# Designing a minibinder against a Chloroflexia winged helix-turn-helix protein

A tyrosine on a short, arginine-rich helix is the most distinctive residue of this site. The target is a winged helix-turn-helix domain-containing protein from Chloroflexia, and the binder is an 83-residue minibinder. All structures here are computed, and every verdict on binding comes from a prediction of the interface, with nothing measured.

Target sequence: MARARAFDDEHQPASIAAATQSQTRWTDDEDAVLIERHDAHAYVLARELRRTLYSVRHRRDRLRRRGLLP

Starting binder: MSSSFRILVESLLLALRHALAPEKDAQSYLNEVEADPDSGVTPEELERVRRMVDRFRADPSLRDELIAELERLLAEDDAAAAQ

Predicted complex (target, then binder):
């Protein structure tokens, strides 16, 4: 099978080991990052914030439902 | 399906396709859902995914079959949204 997108290959190995903030409450500063960089790939944000992909995607969904993200 | 469950399914797909240790990513996601009383993921949905993760841990050769099942879940949700 053909390889997945090169971007995913580059960033997907950022595994749970990098997500040291799993289950820690989201801060206003972190929410501001998600709002400012709403177009960024979730894996990039997960690596920078040290959160899981699921956590970033879920937090963006909640911010979007509040009208703070497109 | 709830948006939280859809996000879980999408995250599991990416882990199975690309992660170095998909079972660890998947278990961490399950733990996050269990810890969130407001997740919106039903116990039935969570148990379904837990069984998939358990089977993958016991037999990693099931990777492509599990990807196909998760893709079917997304396709069914897309079809329901189009009604």
């Amino acid at each position: 099978m053909a390889r997945a997108r090169a971007f995913d290959d580059e960033h997907q190995p950022a595994s749970i080991a990098a997500a040291t903030q799993s289950q820690t409450r989201w801060t206003d500063d972190e929410d501001a990052v998600l709002i400012e960089r709403h177009d960024a790939h979730a894996y990039v944000l997960a690596r920078e914030l040290r959160r899981t992909l699921y956590s970033v995607r879920h937090r963006r969904d909640r911010l979007r439902r509040r009208g703070l993200l497109p | 399906m709830s948006s939280s469950f859809r996000i879980l399914v999408e995250s599991l797909l990416l882990a199975l396709r690309h992660a170095l240790a998909p079972e660890k990513d998947a278990q961490s996601y399950l733990n996050e859902v269990e810890a969130d009383p407001d997740s919106g993921v039903t116990p039935e949905e969570l148990e379904r995914v837990r069984r998939m993760v358990d089977r993958f841990r016991a037999d990693p050769s099931l990777r492509d079959e599990l990807i196909a099942e998760l893709e079917r879940l997304l396709a069914e949700d897309d079809a329901a949204a189009a009604q």

The tyrosine is target Y54, and it shares its helix with R57, H58, D61, R62 and R65. The site also includes an N-terminal stretch of the target carrying D9, Q12, P13 and I16. The binder approaches with its first two helices, initially placing I7, L8, S11, Y29, E32 and V33 against Y54. Each round mutates the parent sequence, meaning the best design so far, and is compared with it.

## Round 1: K24→D

This variant is predicted to bind worse. Binder K24, on helix 2, only grazes target I16, and with aspartate there the complex cannot be placed reliably. So faint a contact does not explain the result, though a new negative charge beside binder D25 could contribute.

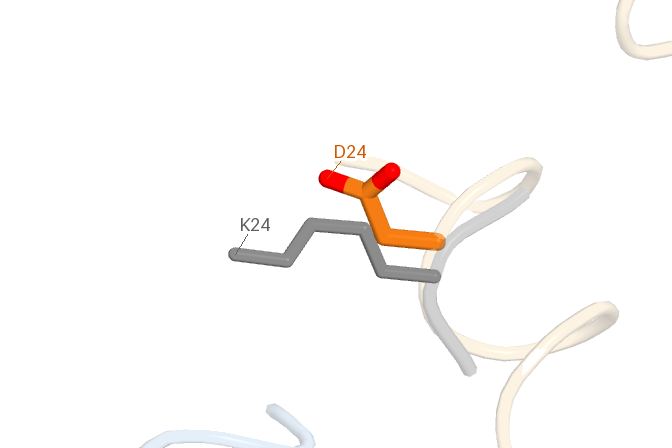
K24→D is laid onto the parent's pose with no target residue close enough to draw; close-ups show old side chains in gray, new ones in orange and target residues in blue. Only one of the repeated predictions is pictured each time, with dashes for its possible hydrogen bonds; the text counts only contacts that most of the models share.

## Round 2: D25→R/V33→M

The pair is computed to be unfavorable. On binder helix 2, D25 rests against target I16 and hydrogen-bonds to its backbone, while V33 packs against Y54. The variant has no dependable binding mode. Arginine cannot accept a hydrogen bond as aspartate does, and methionine needs more room than valine, so either could be responsible.

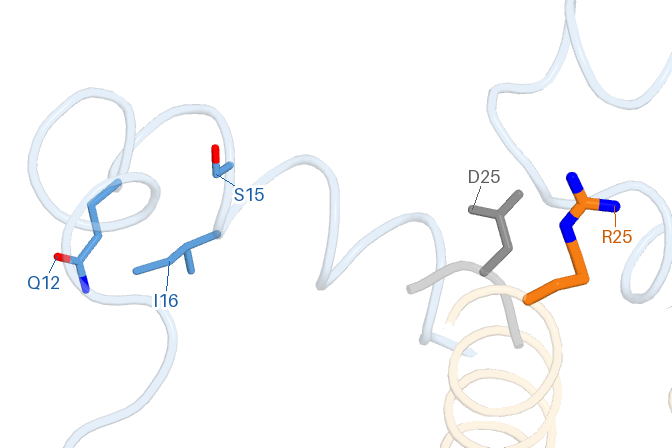
D25→R is shown with target Q12, S15 and I16.

## Round 3: H18→Y/V33→M

These mutations are predicted to impair binding. H18, at the end of binder helix 1, lies against target D8 and Q12, and V33 against Y54. Both replacements are larger and may crowd their neighbors, but the modelled arrangement is too uncertain to show which one matters.

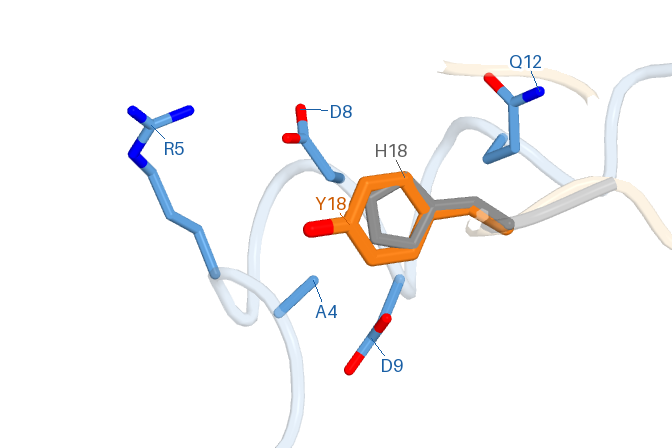
H18→Y is overlaid on the parent's pose near target D8, D9 and Q12.

## Round 4: A19→L/D25→R

The double mutant is predicted to bind worse. Binder A19 sits in the loop after helix 1 with no lasting target contact, whereas D25 engages I16. No trustworthy complex emerges, so there is no sign that leucine's extra hydrophobic surface finds a partner.

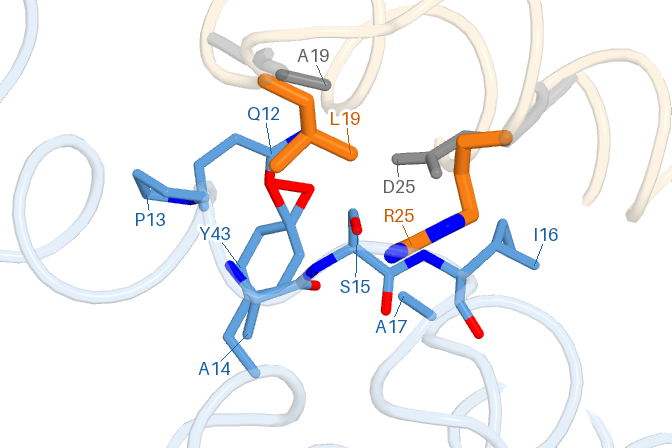
A19→L and D25→R are overlaid on the parent's pose near target Q12, P13 and I16.

## Round 5: H18→Y/D25→R

This combination is computed to be unfavorable. It alters both binder H18, against target D8 and Q12, and D25, against I16, and the docking becomes uncertain. Both mutations have so far appeared only in pairs, so neither can be blamed individually. The parent sequence is still the starting design.

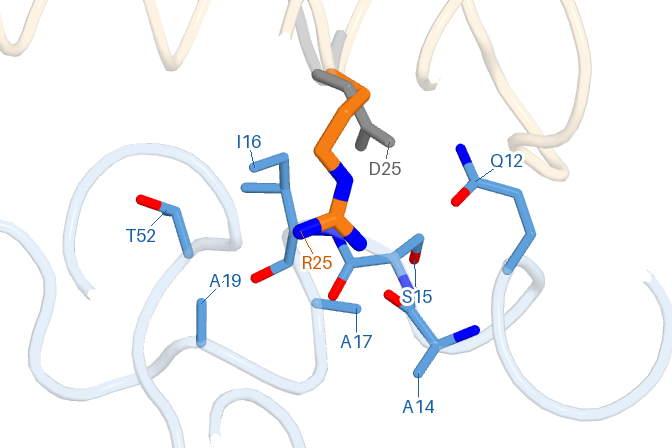
D25→R is laid onto the parent's pose beside target Q12, S15 and I16.

## Round 6: L20→D/G40→A

Together these loop mutations are predicted to improve binding. Binder L20 brushes target P13, while D20 makes no persistent contact. G40 has no steady partner, and A40 just reaches target R62.

Elsewhere, binder I7 gains packing against target H58, and D36 trades its salt bridge with R62 for a hydrogen bond to H58. Binder S11 loses its packing on Y54, and S28 its packing on I16. The benefit may be indirect, since aspartate suits an exposed loop and alanine restricts a flexible backbone. The two effects cannot be separated, and both mutations enter the parent sequence.

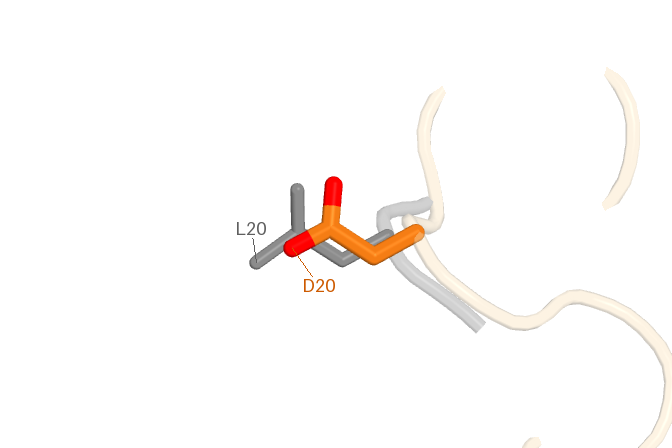
L20→D is shown with the old binder laid onto the new pose and no target residue near enough to draw.

## Round 7: Y29→W

Tryptophan here is predicted to impair binding severely. In the current parent sequence, Y29 on binder helix 2 packs against target Q12, I16 and Y54 and hydrogen-bonds to Q12. With W29, no convincing complex forms. The larger indole probably does not fit between these two parts of the site.

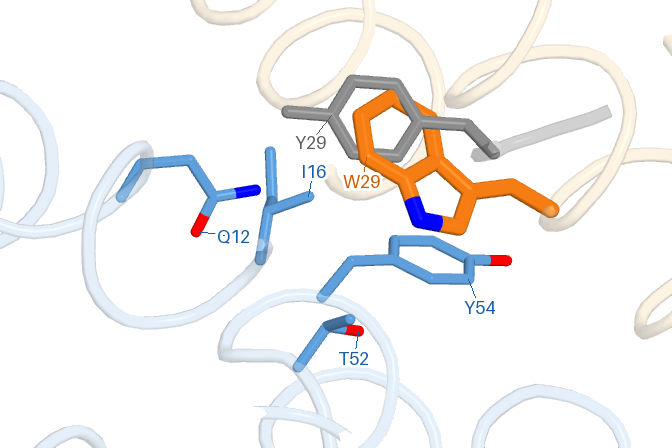
Y29→W is shown among target Q12, I16, T52 and Y54.

## Round 8: S4→A/D25→A

This variant is predicted to bind much worse. Binder S4, near the start of helix 1, hydrogen-bonds to target H58 and R62, and D25 lies against I16. The alanines remove a hydroxyl and a carboxylate, and the binder no longer settles reliably. Losing the serine's hydrogen bonds is a plausible cause, but D25→A may contribute too.

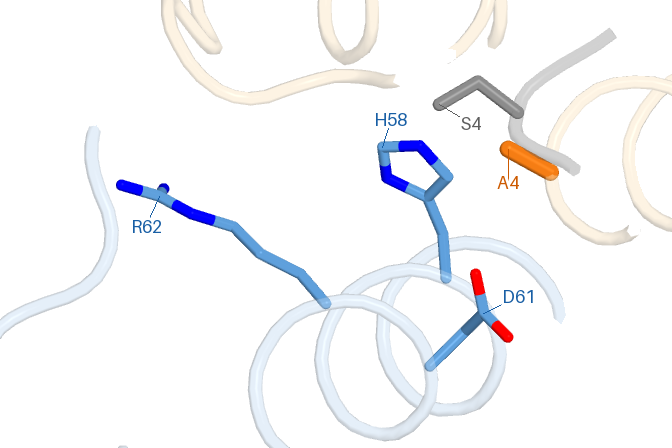
S4→A is shown beside target H58, D61 and R62.

## Round 9: S11→E/L14→Y

These helix 1 mutations are computed to be strongly unfavorable. Binder S11 hydrogen-bonds to target Q12 through backbone, and L14 packs against D9 and Q12. The variant's placement is unreliable. Both side chains grow on the contact face, and glutamate adds a charge that could be costly to bury.

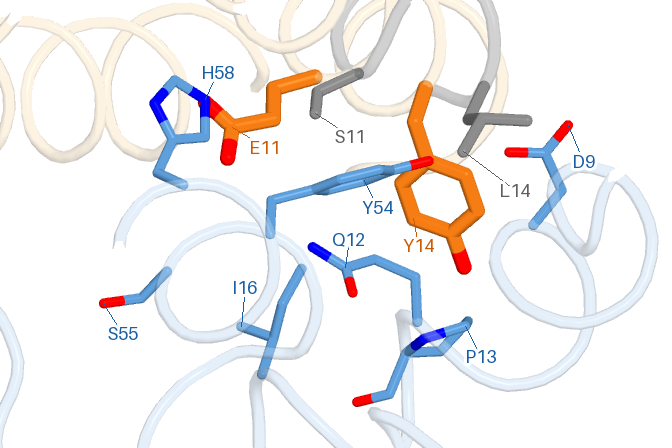
S11→E and L14→Y are shown with target D9, Q12, I16 and Y54.

## Round 10: V33→A

The alanine variant is predicted to bind better. Binder V33 packs against target Y54, whereas A33 hardly reaches it, and binder S11 regains its packing on that ring. Trimming the branched valine may let the tyrosine settle closer to helix 1. Alanine also favors helical structure more than valine does. A33 is carried forward.

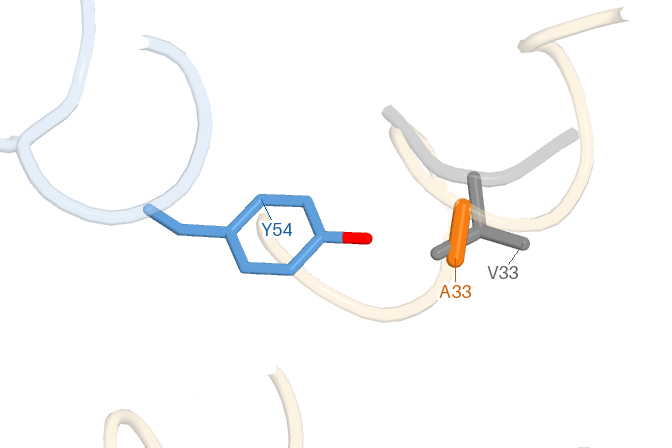
V33→A is shown next to target Y54.

## Round 11: L8→K/L14→T

Binding is predicted to be much worse with this pair. On binder helix 1, L8 packs against target Y54, and L14 now only skims Q12, L53 and R57. The mutant has no well-defined position on the target. Lysine brings charge to a hydrophobic contact near several target arginines, while threonine is shorter and less suited to a helix. Either could do harm.

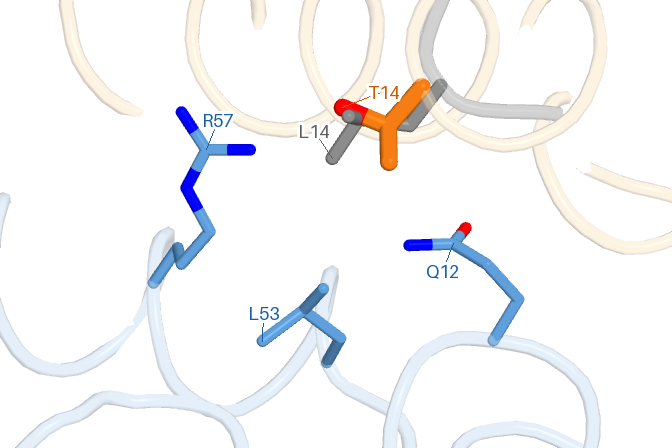
L14→T is overlaid on the parent's pose near target Q12, L53 and R57.

## Round 12: I7→M/N31→P

The computed effect is strongly unfavorable. Binder I7 nestles among target Y54, R57, H58 and D61, while N31 makes only glancing contact with Q23. No credible complex remains. Methionine may fit the hollow less well, but proline within helix 2 removes a backbone hydrogen bond and could account for the result by itself.

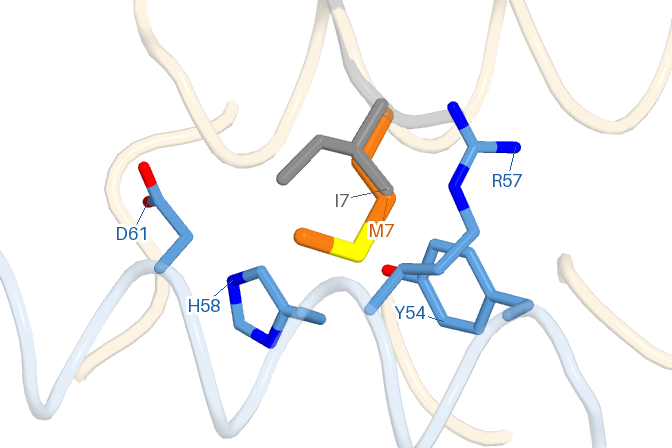
I7→M is laid onto the parent's pose among target Y54, R57, H58 and D61.

## Round 13: D25→R

On its own, this charge reversal is predicted to impair binding. Binder D25 rests on target I16, whereas R25 forms a salt bridge with target D9. The binder shifts, and its Y29 loses contact with I16. The new ion pair apparently does not repay the lost packing, which also fits the earlier variants containing R25.

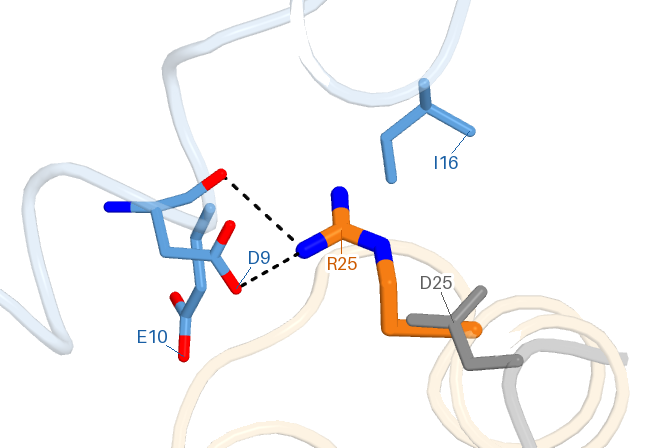
D25→R is shown with target D9, E10 and I16.

## Round 14: Y29→I/A35→T

This variant is predicted to bind far worse. Binder Y29 now packs against target I16, T52 and Y54, and A35 lightly touches Q23. After mutation the docking is uncertain. Both new residues branch at the beta carbon, which may strain helix 2 or fit the target poorly, but their effects are not separated.

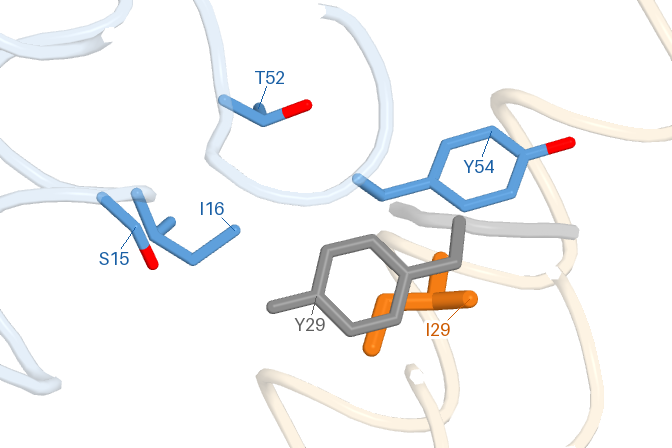
Y29→I is overlaid on the parent's pose near target I16, T52 and Y54.

## Round 15: S3→E/S39→L

The two mutations are predicted to impair binding greatly. Binder S3, at the start of helix 1, hydrogen-bonds to target D61, R62 and R65, while loop residue S39 grazes H58. The variant yields no reliable complex. Glutamate might seem a match for the arginines, but it is longer than serine and could be repelled by D61. The leucine may also play a part.

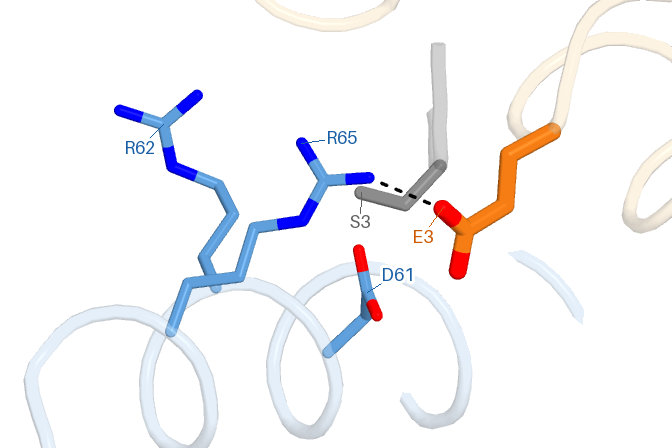
S3→E is shown facing target D61, R62 and R65.

## Round 16: L8→K/S11→N

This pair is computed to be highly unfavorable. Binder L8 and S11 both lie against target Y54, and the model cannot seat the mutant with confidence. A charged residue and a larger polar one probably make a poor surface for the aromatic ring. As in round 11, L8→K has a companion, so its own cost is unknown.

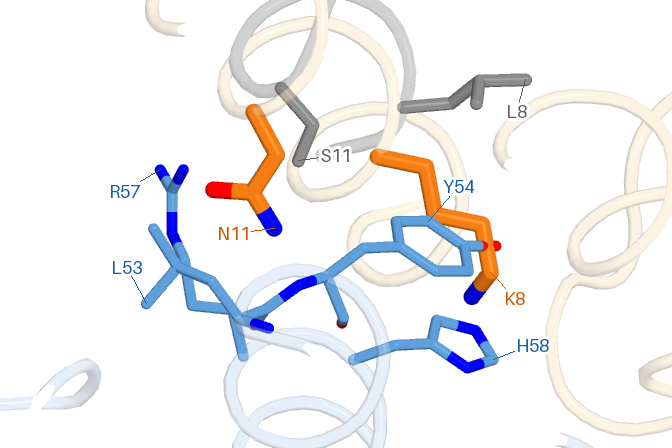
L8→K and S11→N are laid onto the parent's pose near target Y54, R57 and H58.

## Round 17: Y29→S/A33→K

The resulting design is predicted to bind much worse. Binder Y29 spans target I16, T52 and Y54, with A33 at the edge of Y54, and the variant has no clear binding mode. Serine gives up most of the packing surface, while lysine adds length and charge where trimming was favorable. Either could explain it.

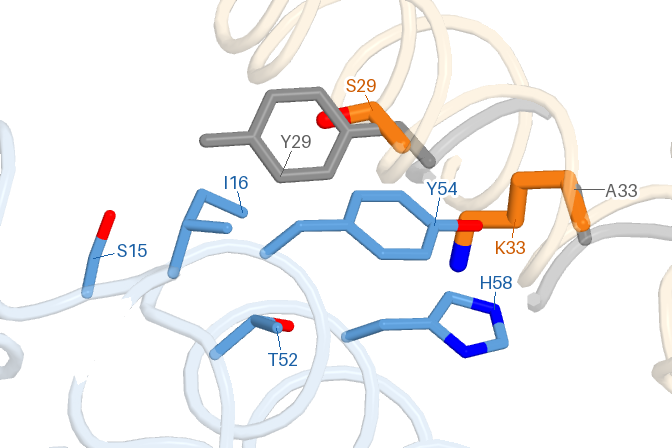
Y29→S and A33→K are overlaid on the parent's pose near target I16, Y54 and H58.

## Round 18: S11→A/Y29→L

This pair is predicted to improve binding greatly. Binder A11 keeps serine's packing against target Y54 and makes a backbone hydrogen bond with Q12. L29 keeps tyrosine's contacts with I16 and Y54 but lets go of T52. Binder S4 also gains packing on target H58, H18 on E10 and A19 on P13, while D38 loses its packing on R62.

Compact nonpolar side chains may let the helices sit more snugly around Y54, and both residues favor helices. Neither mutation is tested alone, so they share the credit, and both join the parent sequence.

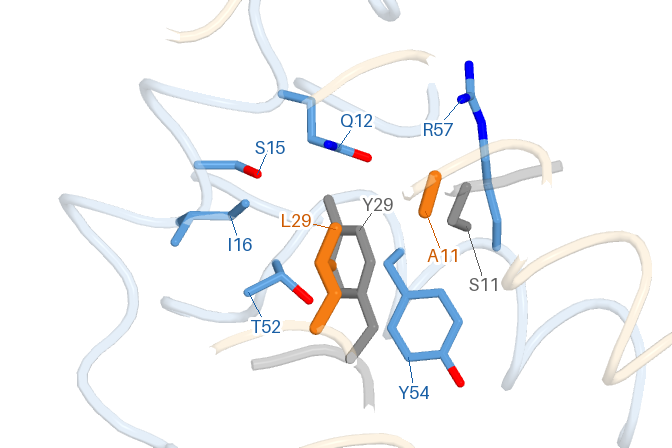
S11→A and Y29→L are shown with target Q12, I16, T52 and Y54.

## Round 19: S3→R

Arginine at this position is computed to be very unfavorable. Binder S3 hydrogen-bonds to target D61, R62 and R65, and R3 leaves the complex poorly defined. A long cation could be repelled by the target's arginines. Since the variant with glutamate here also fares badly, a need for a small side chain fits both results.

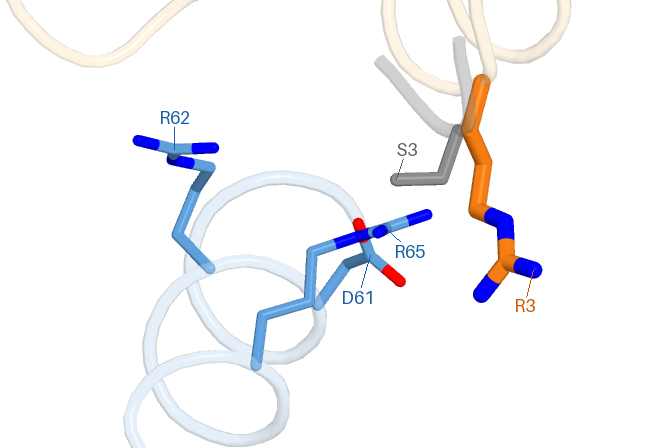
S3→R is shown facing target D61, R62 and R65.

## What the target wants from a binder

The best design comes from round 18 and carries S11→A/L20→D/Y29→L/V33→A/G40→A. It is predicted to bind far better than the starting design, with a confidently modelled interface.

Final binder: MSSSFRILVEALLLALRHADAPEKDAQSLLNEAEADPDSAVTPEELERVRRMVDRFRADPSLRDELIAELERLLAEDDAAAAQ

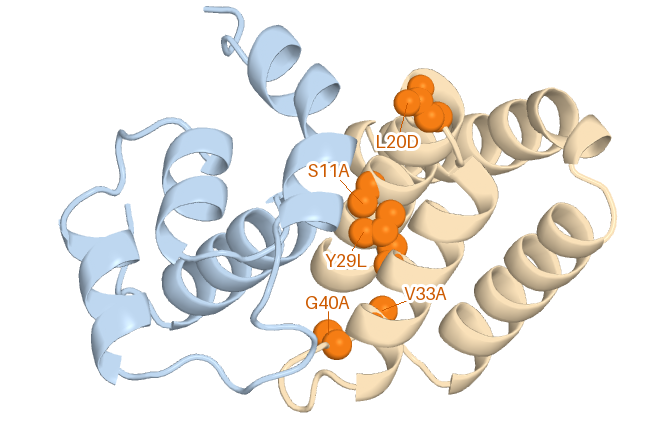
The whole final complex shows the target in pale blue, the binder in pale orange and side chains that differ from the start as orange spheres.

The predictions favor a compact nonpolar surface around target Y54: binder I7, L8, A11 and L29, with a small alanine at 33. L29 also reaches target I16, as does binder D25. Binder L14, H18 and A19 cover the target's stretch from D9 to P13.

Around that center, the favored design uses polar side chains. Binder S3 hydrogen-bonds to target D61, R62 and R65, S4 and D36 to H58, and E32 to T52. Binder E10 forms a salt bridge with target R5, and D38 with R59. Many of these residues are never varied alone, so their roles rest on the modelled contacts.

The clearest things to avoid, according to the predictions, are tryptophan at binder position 29 and arginine at 3 or 25. Paired mutations also suggest caution with charge or extra bulk at 8, 11 and 33, and with proline in helix 2. Overall, the predictions favor a close fit around target Y54 and I16, with small serines facing the charged end of the Y54 helix.